# Substitutions in a minibinder against a DUF2141 protein

The binder covers a largely hydrophobic stretch of strands, rimmed by loops and charged side chains, on a DUF2141 domain-containing protein from Pseudomonadota. It is a 79-residue helical minibinder that lays its third helix across this surface.

Target sequence: MAVNRPLLIAALSTPLLFAPPATHAADLTLDFQGKGLKGSRILLALYATPDTFMNVERAVAKRLIPAEGNAATVTLQNLTPGRYAVSSFADINGNQTLDTGLLGIPTEPYGFSRDARGRFGPPDFEAAVFDLPPQGAIQTIHLR

Starting binder: SDEFEELMKEFMKQFKSLSPEQRKEFLKQLRKMMKEAEKAVKKAEKKSGDDSEELRELRSKLSQLKWFLWFLQMKYAIQ

Predicted starting complex, target first:
Amino acid sequence: MAVNRPLLIAALSTPLLFAPPATHAADLTLDFQGKGLKGSRILLALYATPDTFMNVERAVAKRLIPAEGNAATVTLQNLTPGRYAVSSFADINGNQTLDTGLLGIPTEPYGFSRDARGRFGPPDFEAAVFDLPPQGAIQTIHLR
Amino acid sequence: SDEFEELMKEFMKQFKSLSPEQRKEFLKQLRKMMKEAEKAVKKAEKKSGDDSEELRELRSKLSQLKWFLWFLQMKYAIQ
């Protein structure tokens, strides 16, 4: 097998001053699943750190995508490999009013990466965090 | 509780009267306040233990506010 000799040696002989950026372009596919999503829009935000988790202004990516039947899919391109978390919900009526229940909990379907759920509130970053490797990843998120 | 619902209604009235830029700045300030409140609750938990009814209610109200703030950000900061 000749696959290993020249690239490894050349990489070791290259000074770090001339190394390419440490980032790899990775694609993340988000696959949203839920009952009765037709006619809704899925709002999602992607977070890279615990400090920014659920701070939408500091999300590294934000999207609004249409749902088809019981699903919606989007691919976020050119992400740096690393740790991420996703927050999302389905905006069924498309209005700017606040659709919350008696205790301020959202009444529209929502979900987080790894299908994380908090006990009495939103999950923390560690419950929702997943790895995005250089080859890409798929995250299925159930909106309930 | 009725008190939190009335606070949320009054907050939405004020929020809707703001310009989009003012809304963005207000949300930013509110996020800072919520993070500090979260830290204060965690410190109080370590100091007094987890058994007081008042601390349990405070955690519940903070949880409701965290849901509200996240939902508001999603609705108004993404669009």

The structures and binding effects here are all computed, not measured, and may be mistaken. Each variant is made from the running best, initially the starting binder, and its substitutions carry forward only if predicted binding improves.

## Helix 3 and the strand surface

W67E/W70F is a predicted loss for binding. The binder's W67 lies against target I105, P106, Y110, F112, G121 and P122, whereas glutamate only touches G121 and hydrogen-bonds to Y110. Phenylalanine at 70 gives up target S88, F89 and a hydrogen bond to S87. Either smaller side chain could be responsible.

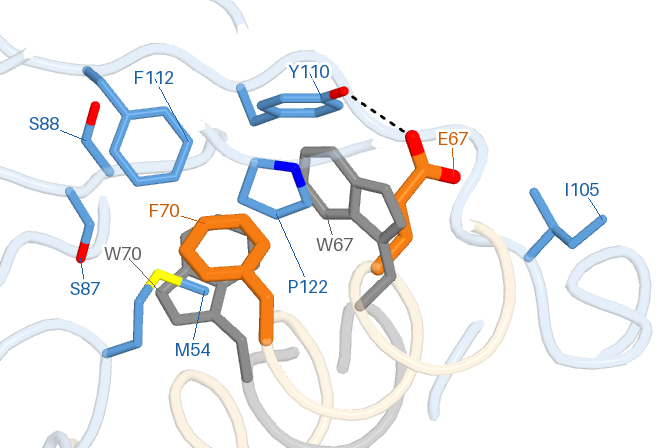
W67E and W70F near target S87, Y110 and F112, with old side chains gray, new ones orange and target residues blue. The close-ups each come from a single predicted structure, whose polar contacts are dashed; some don't hold up in repeat predictions, and the text doesn't count them.

When K66A/Q73E is introduced into the running best, predicted binding is weakened. Alanine still reaches target P122. The binder's Q73 hydrogen-bonds to the backbone of target M54 and V56, but glutamate keeps only the V56 bond, plausibly because it lacks the amide's hydrogen-bond donor.

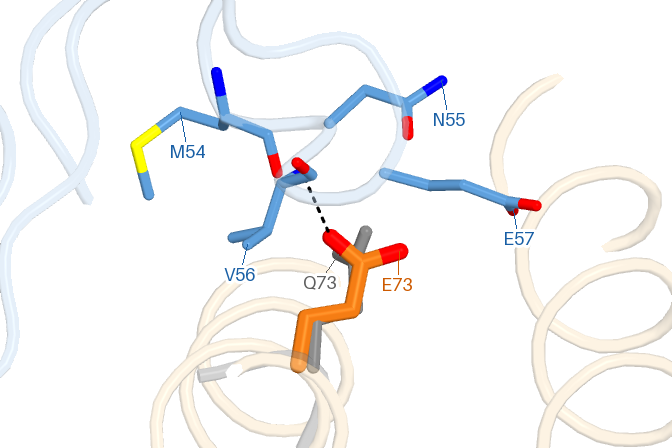
Q73E beside target M54, N55, V56 and E57.

If W70R/I78M/Q79E is made, binding is expected to be poorer. Arginine at 70 touches target F89 and P122 but abandons the rest of tryptophan's broad footprint, and the binder shifts. Methionine at 78 trades target V56 for R63, while E79 finds no lasting partner.

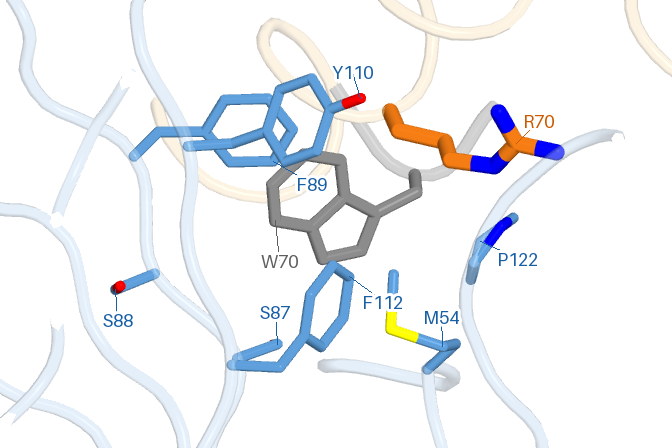
W70R among target M54, S87, F89 and P122.

Q73R/Y76F is modelled as a loss for binding. Arginine forms a salt bridge with target E57, and phenylalanine rests on target Q96. These gains apparently fail to repay the hydrogen bonds lost from position 73 to the target backbone and from binder R31 to target N55.

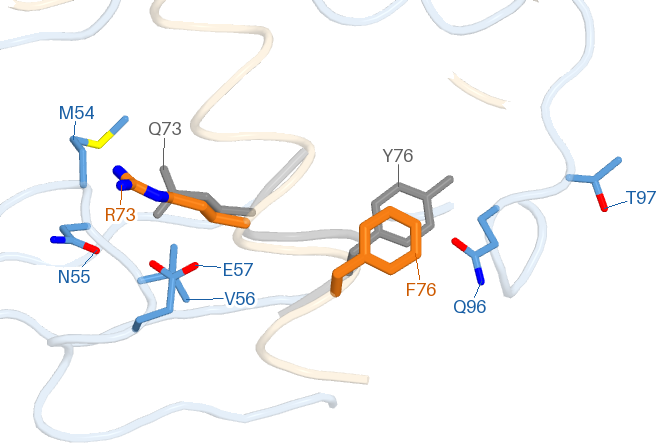
Q73R and Y76F with target V56, E57 and Q96.

With Q73Y/M74I/I78G in the running best, predicted binding is greatly weakened. The binder cannot be placed reliably, so only the old contacts offer clues. The substitutions remove the amide at 73, branch the side chain facing target L43, V56 and F89, and delete one that reaches target K62.

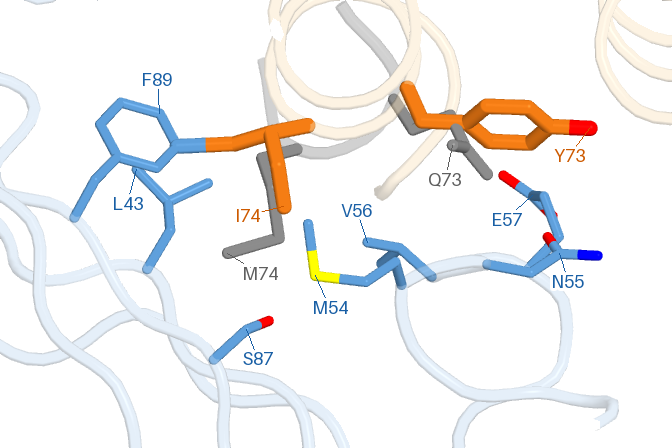
Q73Y and M74I near target L43, V56 and F89.

If E5A/M74K is made, binding is expected to be far poorer, and again no dependable complex emerges. The binder's E5 has no stable contact to lose, but its M74 sits among target L43, L44, V56 and F89. Burying a charge in that greasy site is the likelier problem.

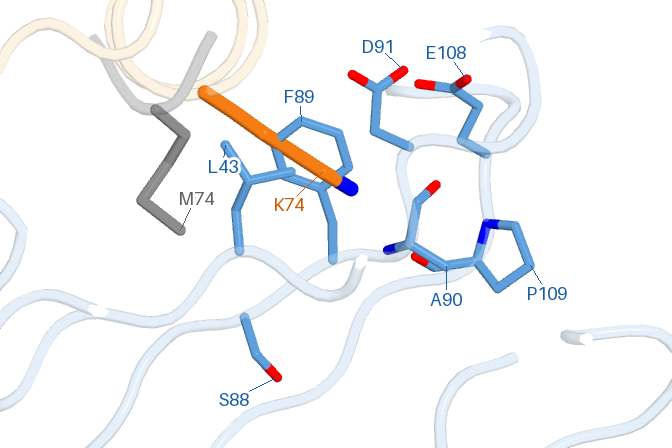
M74K laid onto the earlier design's pose, near target L43, F89 and D91.

K66V/Q73W is a large predicted loss, with the binding geometry left uncertain. Tryptophan may be too bulky where glutamine meets the backbone of target M54 and V56. Valine, a poor helix former, could also contribute from its position opposite target P122.

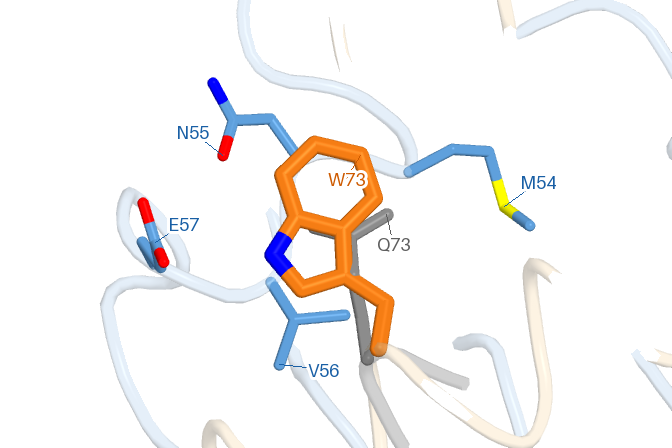
Q73W beside target M54, N55, V56 and E57.

When W67M/Y76S is introduced, modelled binding weakens. Methionine keeps target Y110, G121 and P122 but loses I105, P106 and F112, while position 76 stays peripheral. The binder shifts, and its W70 and F71 also leave target P106, suggesting that the broad indole at 67 helps seat the helix.

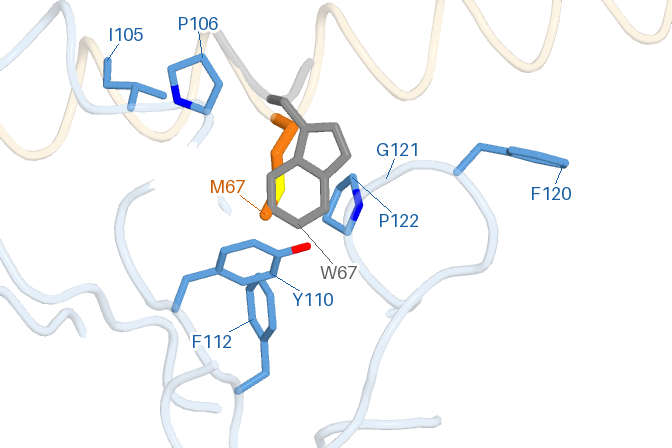
W67M among target P106, Y110, F112 and P122.

## The C-terminal loop, helix 1 and neighboring contacts

If M12E/I78F is made, binding is expected to be better, and this becomes the running best. In the binder's terminal loop, phenylalanine keeps target L43 and K62, leaves V56 and extends to R63 and L64. In helix 1, position 12 touches target L98 either way. The ring's wider reach is an attractive explanation, though the two substitutions are not separated.

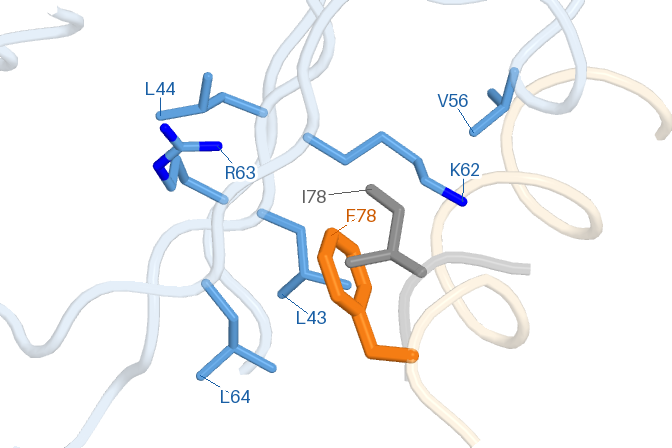
I78F with target L43, K62, R63 and L64.

W70N/F78Y is a severe predicted loss and yields no trustworthy placement. Asparagine is probably too small and polar to replace tryptophan across target M54, F89 and F112. The added hydroxyl at 78 cannot be judged separately.

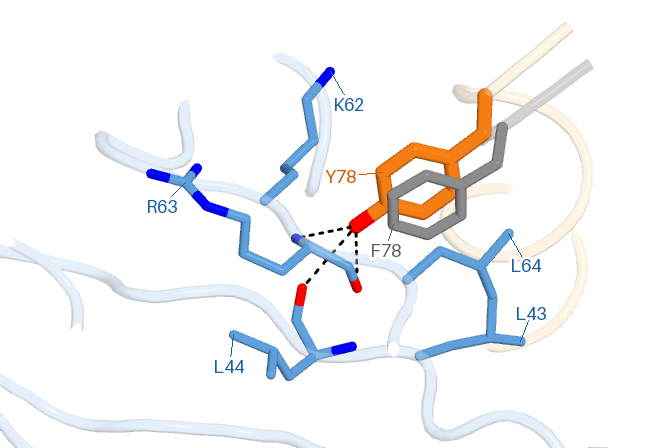
F78Y near target L43, K62, R63 and L64.

When K24V/Q73M/K75E enters the running best, predicted binding is weakened. Valine in helix 2 loses the salt bridge to target E57, and methionine loses glutamine's hydrogen bonds to the target backbone. Glutamate at 75 approaches the target's acidic D91 and E108. Any of these could contribute.

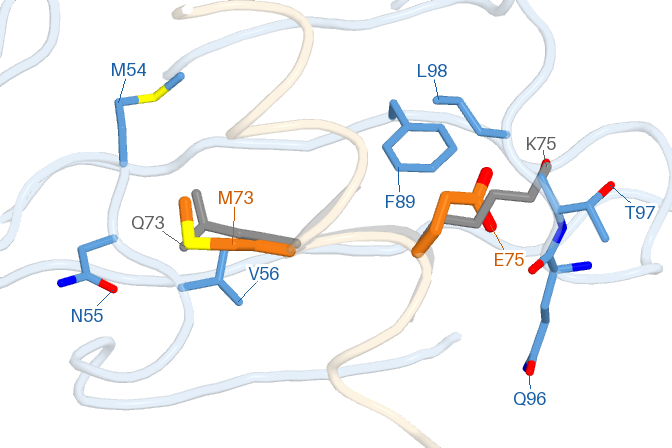
Q73M and K75E with target M54, V56, F89 and Q96.

If Q73S/K75M/A77Q is made, binding is expected to be poorer. Serine still touches target V56 but seems too short for the backbone hydrogen bonds. Methionine lies against target F89 and Q96, and glutamine at 77 only grazes the surface. The binder's M74 also loses target F89.

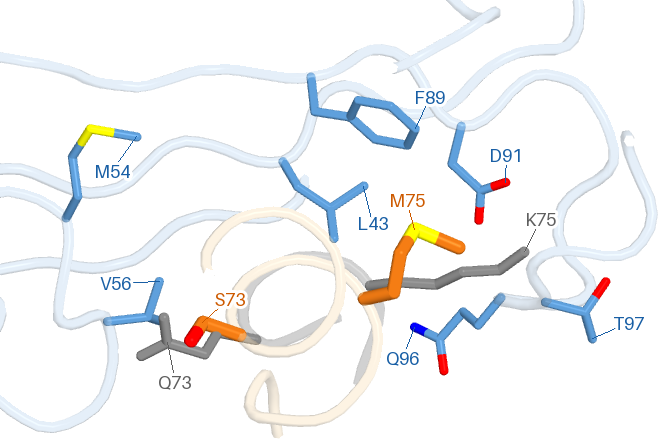
Q73S and K75M near target M54, V56, F89 and Q96.

E12F/A77N is a computed loss for binding. Phenylalanine touches target L98 as glutamate does, and asparagine even adds a hydrogen bond to target K62. The contacts do not explain this result.

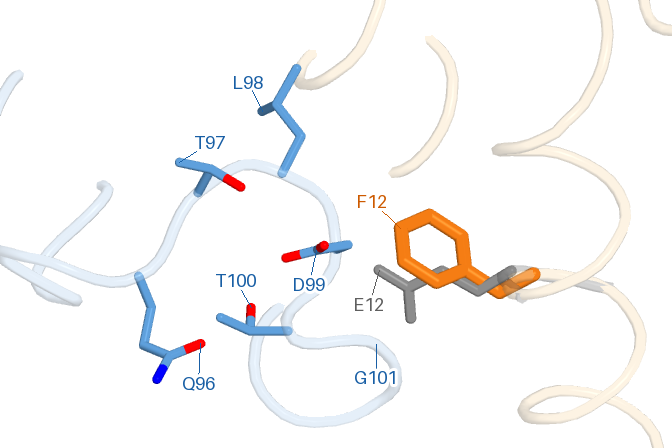
E12F beside target T97, L98 and D99.

When F71M/Q73A is introduced, predicted binding is essentially unchanged, so neither is kept. Alanine drops the hydrogen bonds at 73, but methionine reaches target L98 and P106 as well as F89, and binder K75 bonds to the backbone of target T97. Gains may offset losses, and Q73 is evidently not indispensable.

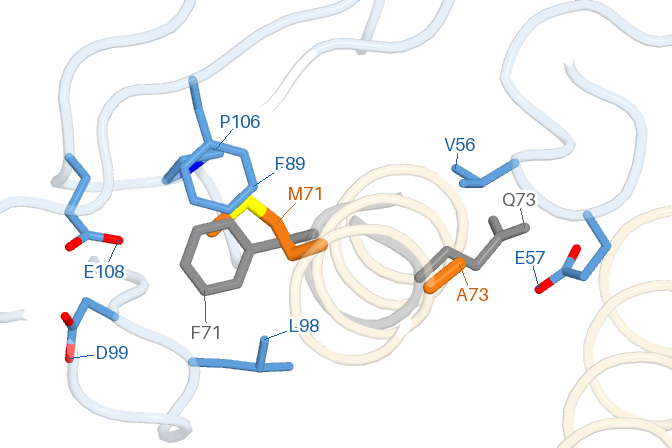
F71M and Q73A with target V56, F89, L98 and P106.

If K16A/K75E is made, binding is expected to be comparable, and the running best stands. The binder's K16 only brushes target T97, so alanine sacrifices little. Glutamate at 75 leaves target F89 and sits near D91. That tolerance suggests charge repulsion alone does not explain the K24V/Q73M/K75E result.

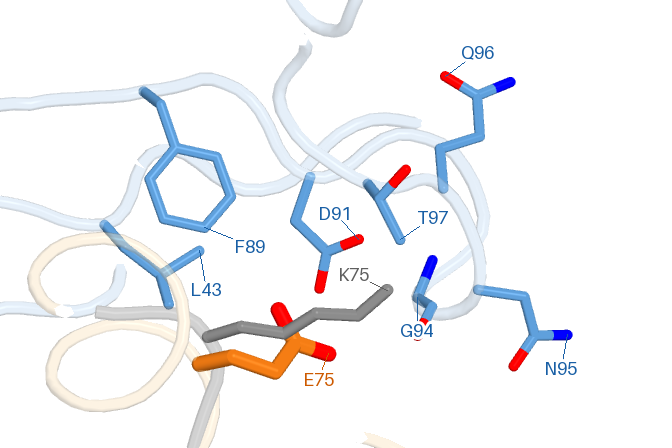
K75E near target F89, D91 and Q96.

## Along helix 3 toward the target's F120 loop

L58A/K66Q/M74L is a predicted gain for binding, and all three carry forward. Position 58 makes no lasting target contact, and position 66 stays on target P122. Leucine at 74 retains target L43, L44, V56 and F89, losing A45. It may fill this hydrophobic site with less flexibility to surrender than methionine, but no substitution is isolated, and peripheral contacts change too.

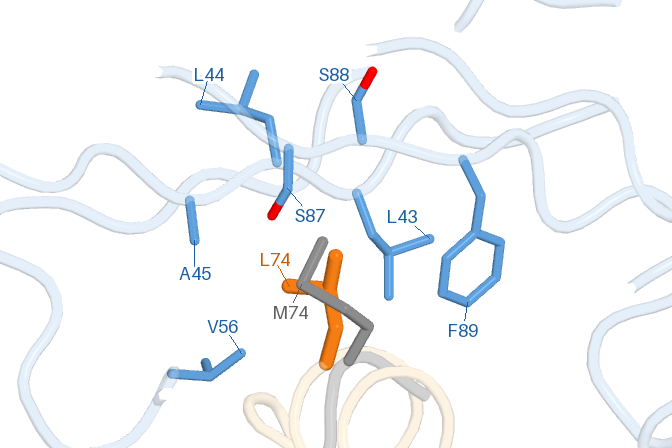
M74L among target L43, L44, V56 and F89.

When R56E/S63G is introduced into this new running best, modelled binding hardly changes, and the pair is not kept. Glycine loses serine's hydrogen bond to the backbone of target F120, while glutamate gains contact with that same residue. The effects may cancel, or both may be small.

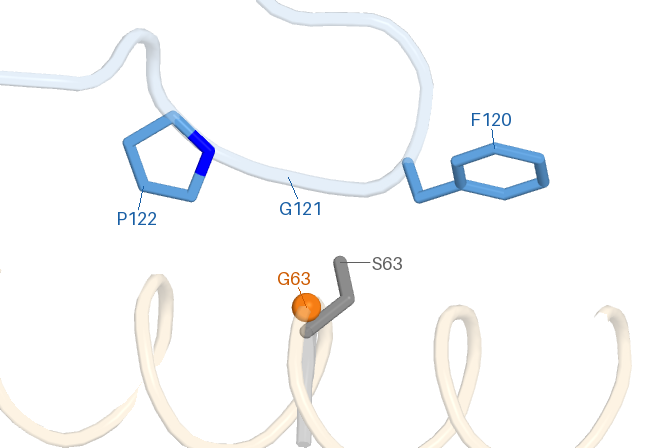
S63G beside target F120, G121 and P122.

If R59M/S60T/W67M is made, binding is expected to be poorer. Contact with target F120 passes from binder position 59 to 60 and 63, although the hydrogen bond from S63 disappears. Methionine at 67 again misses target P106 and F112, a plausible cost of removing the ring system.

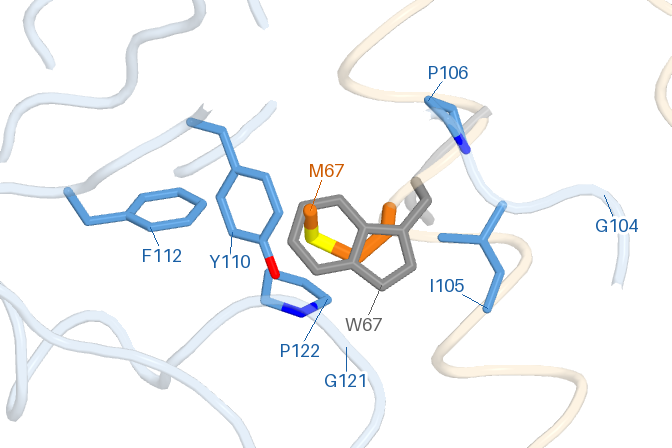
W67M with target P106, Y110, F112 and G121.

Q64V/Q66L/W67M is a predicted loss for binding. Valine adds contact with target L103, G104 and I105, and leucine stays on target P122, yet position 67 once more loses target P106 and F112. W67M fares worse with every set of partners tried, which points to the missing tryptophan.

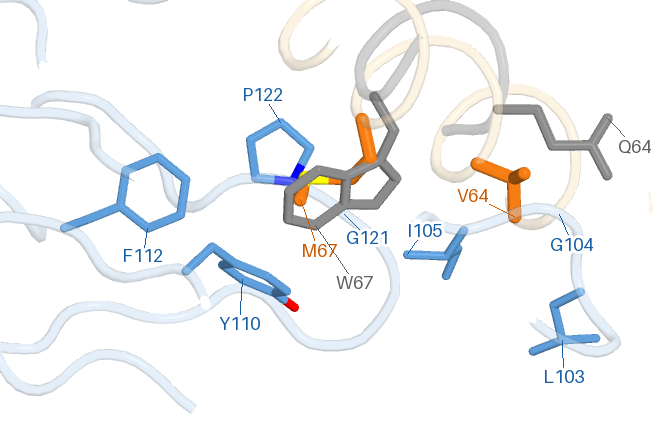
Q64V and W67M near target L103, I105, Y110 and F112.

## The whole interface

The best design overall carries M12E/L58A/K66Q/M74L/I78F. It is predicted to bind far better than the starting binder, with a confidently modelled interface.

Final binder: SDEFEELMKEFEKQFKSLSPEQRKEFLKQLRKMMKEAEKAVKKAEKKSGDDSEELREARSKLSQLQWFLWFLQLKYAFQ

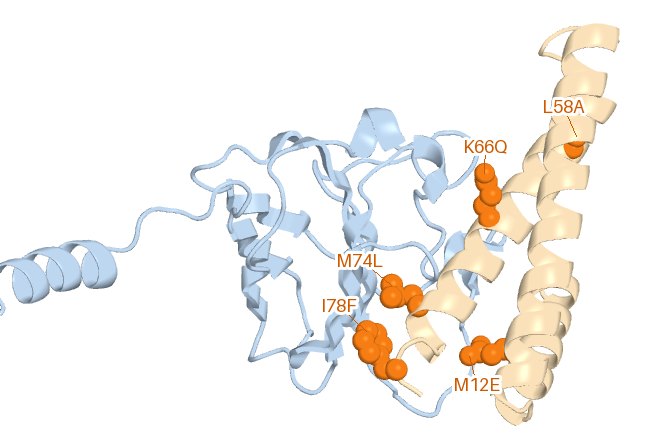
The final complex, with the target pale blue, the binder pale orange and side chains that differ from the start as orange spheres.

The predictions favor a broad hydrophobic face on helix 3 and the loop after it. Tryptophan suits binder position 67, over target P106, Y110, F112 and P122, and position 70, where it spans target M54, F89 and F112 and hydrogen-bonds to S87. Position 74 suits leucine or methionine against target L43, V56 and F89. Phenylalanine at 78 extends the face to target R63 and L64, and position 71 appears to accept phenylalanine or methionine.

At the rim, glutamine is favored at binder position 73, where its amide pairs with the backbone of target M54 and V56. Only alanine, accompanied by F71M, replaces it without a predicted loss. Binder positions 16, 56, 63 and 75 look more forgiving.

Since all substitutions come in groups, these preferences are inferences. The predictions argue against replacing either interface tryptophan at 67 or 70 with something smaller or charged, burying a charge at 74, or crowding 73 with an aromatic ring. Extra contacts at the rim do not appear to make up for lost coverage at the center.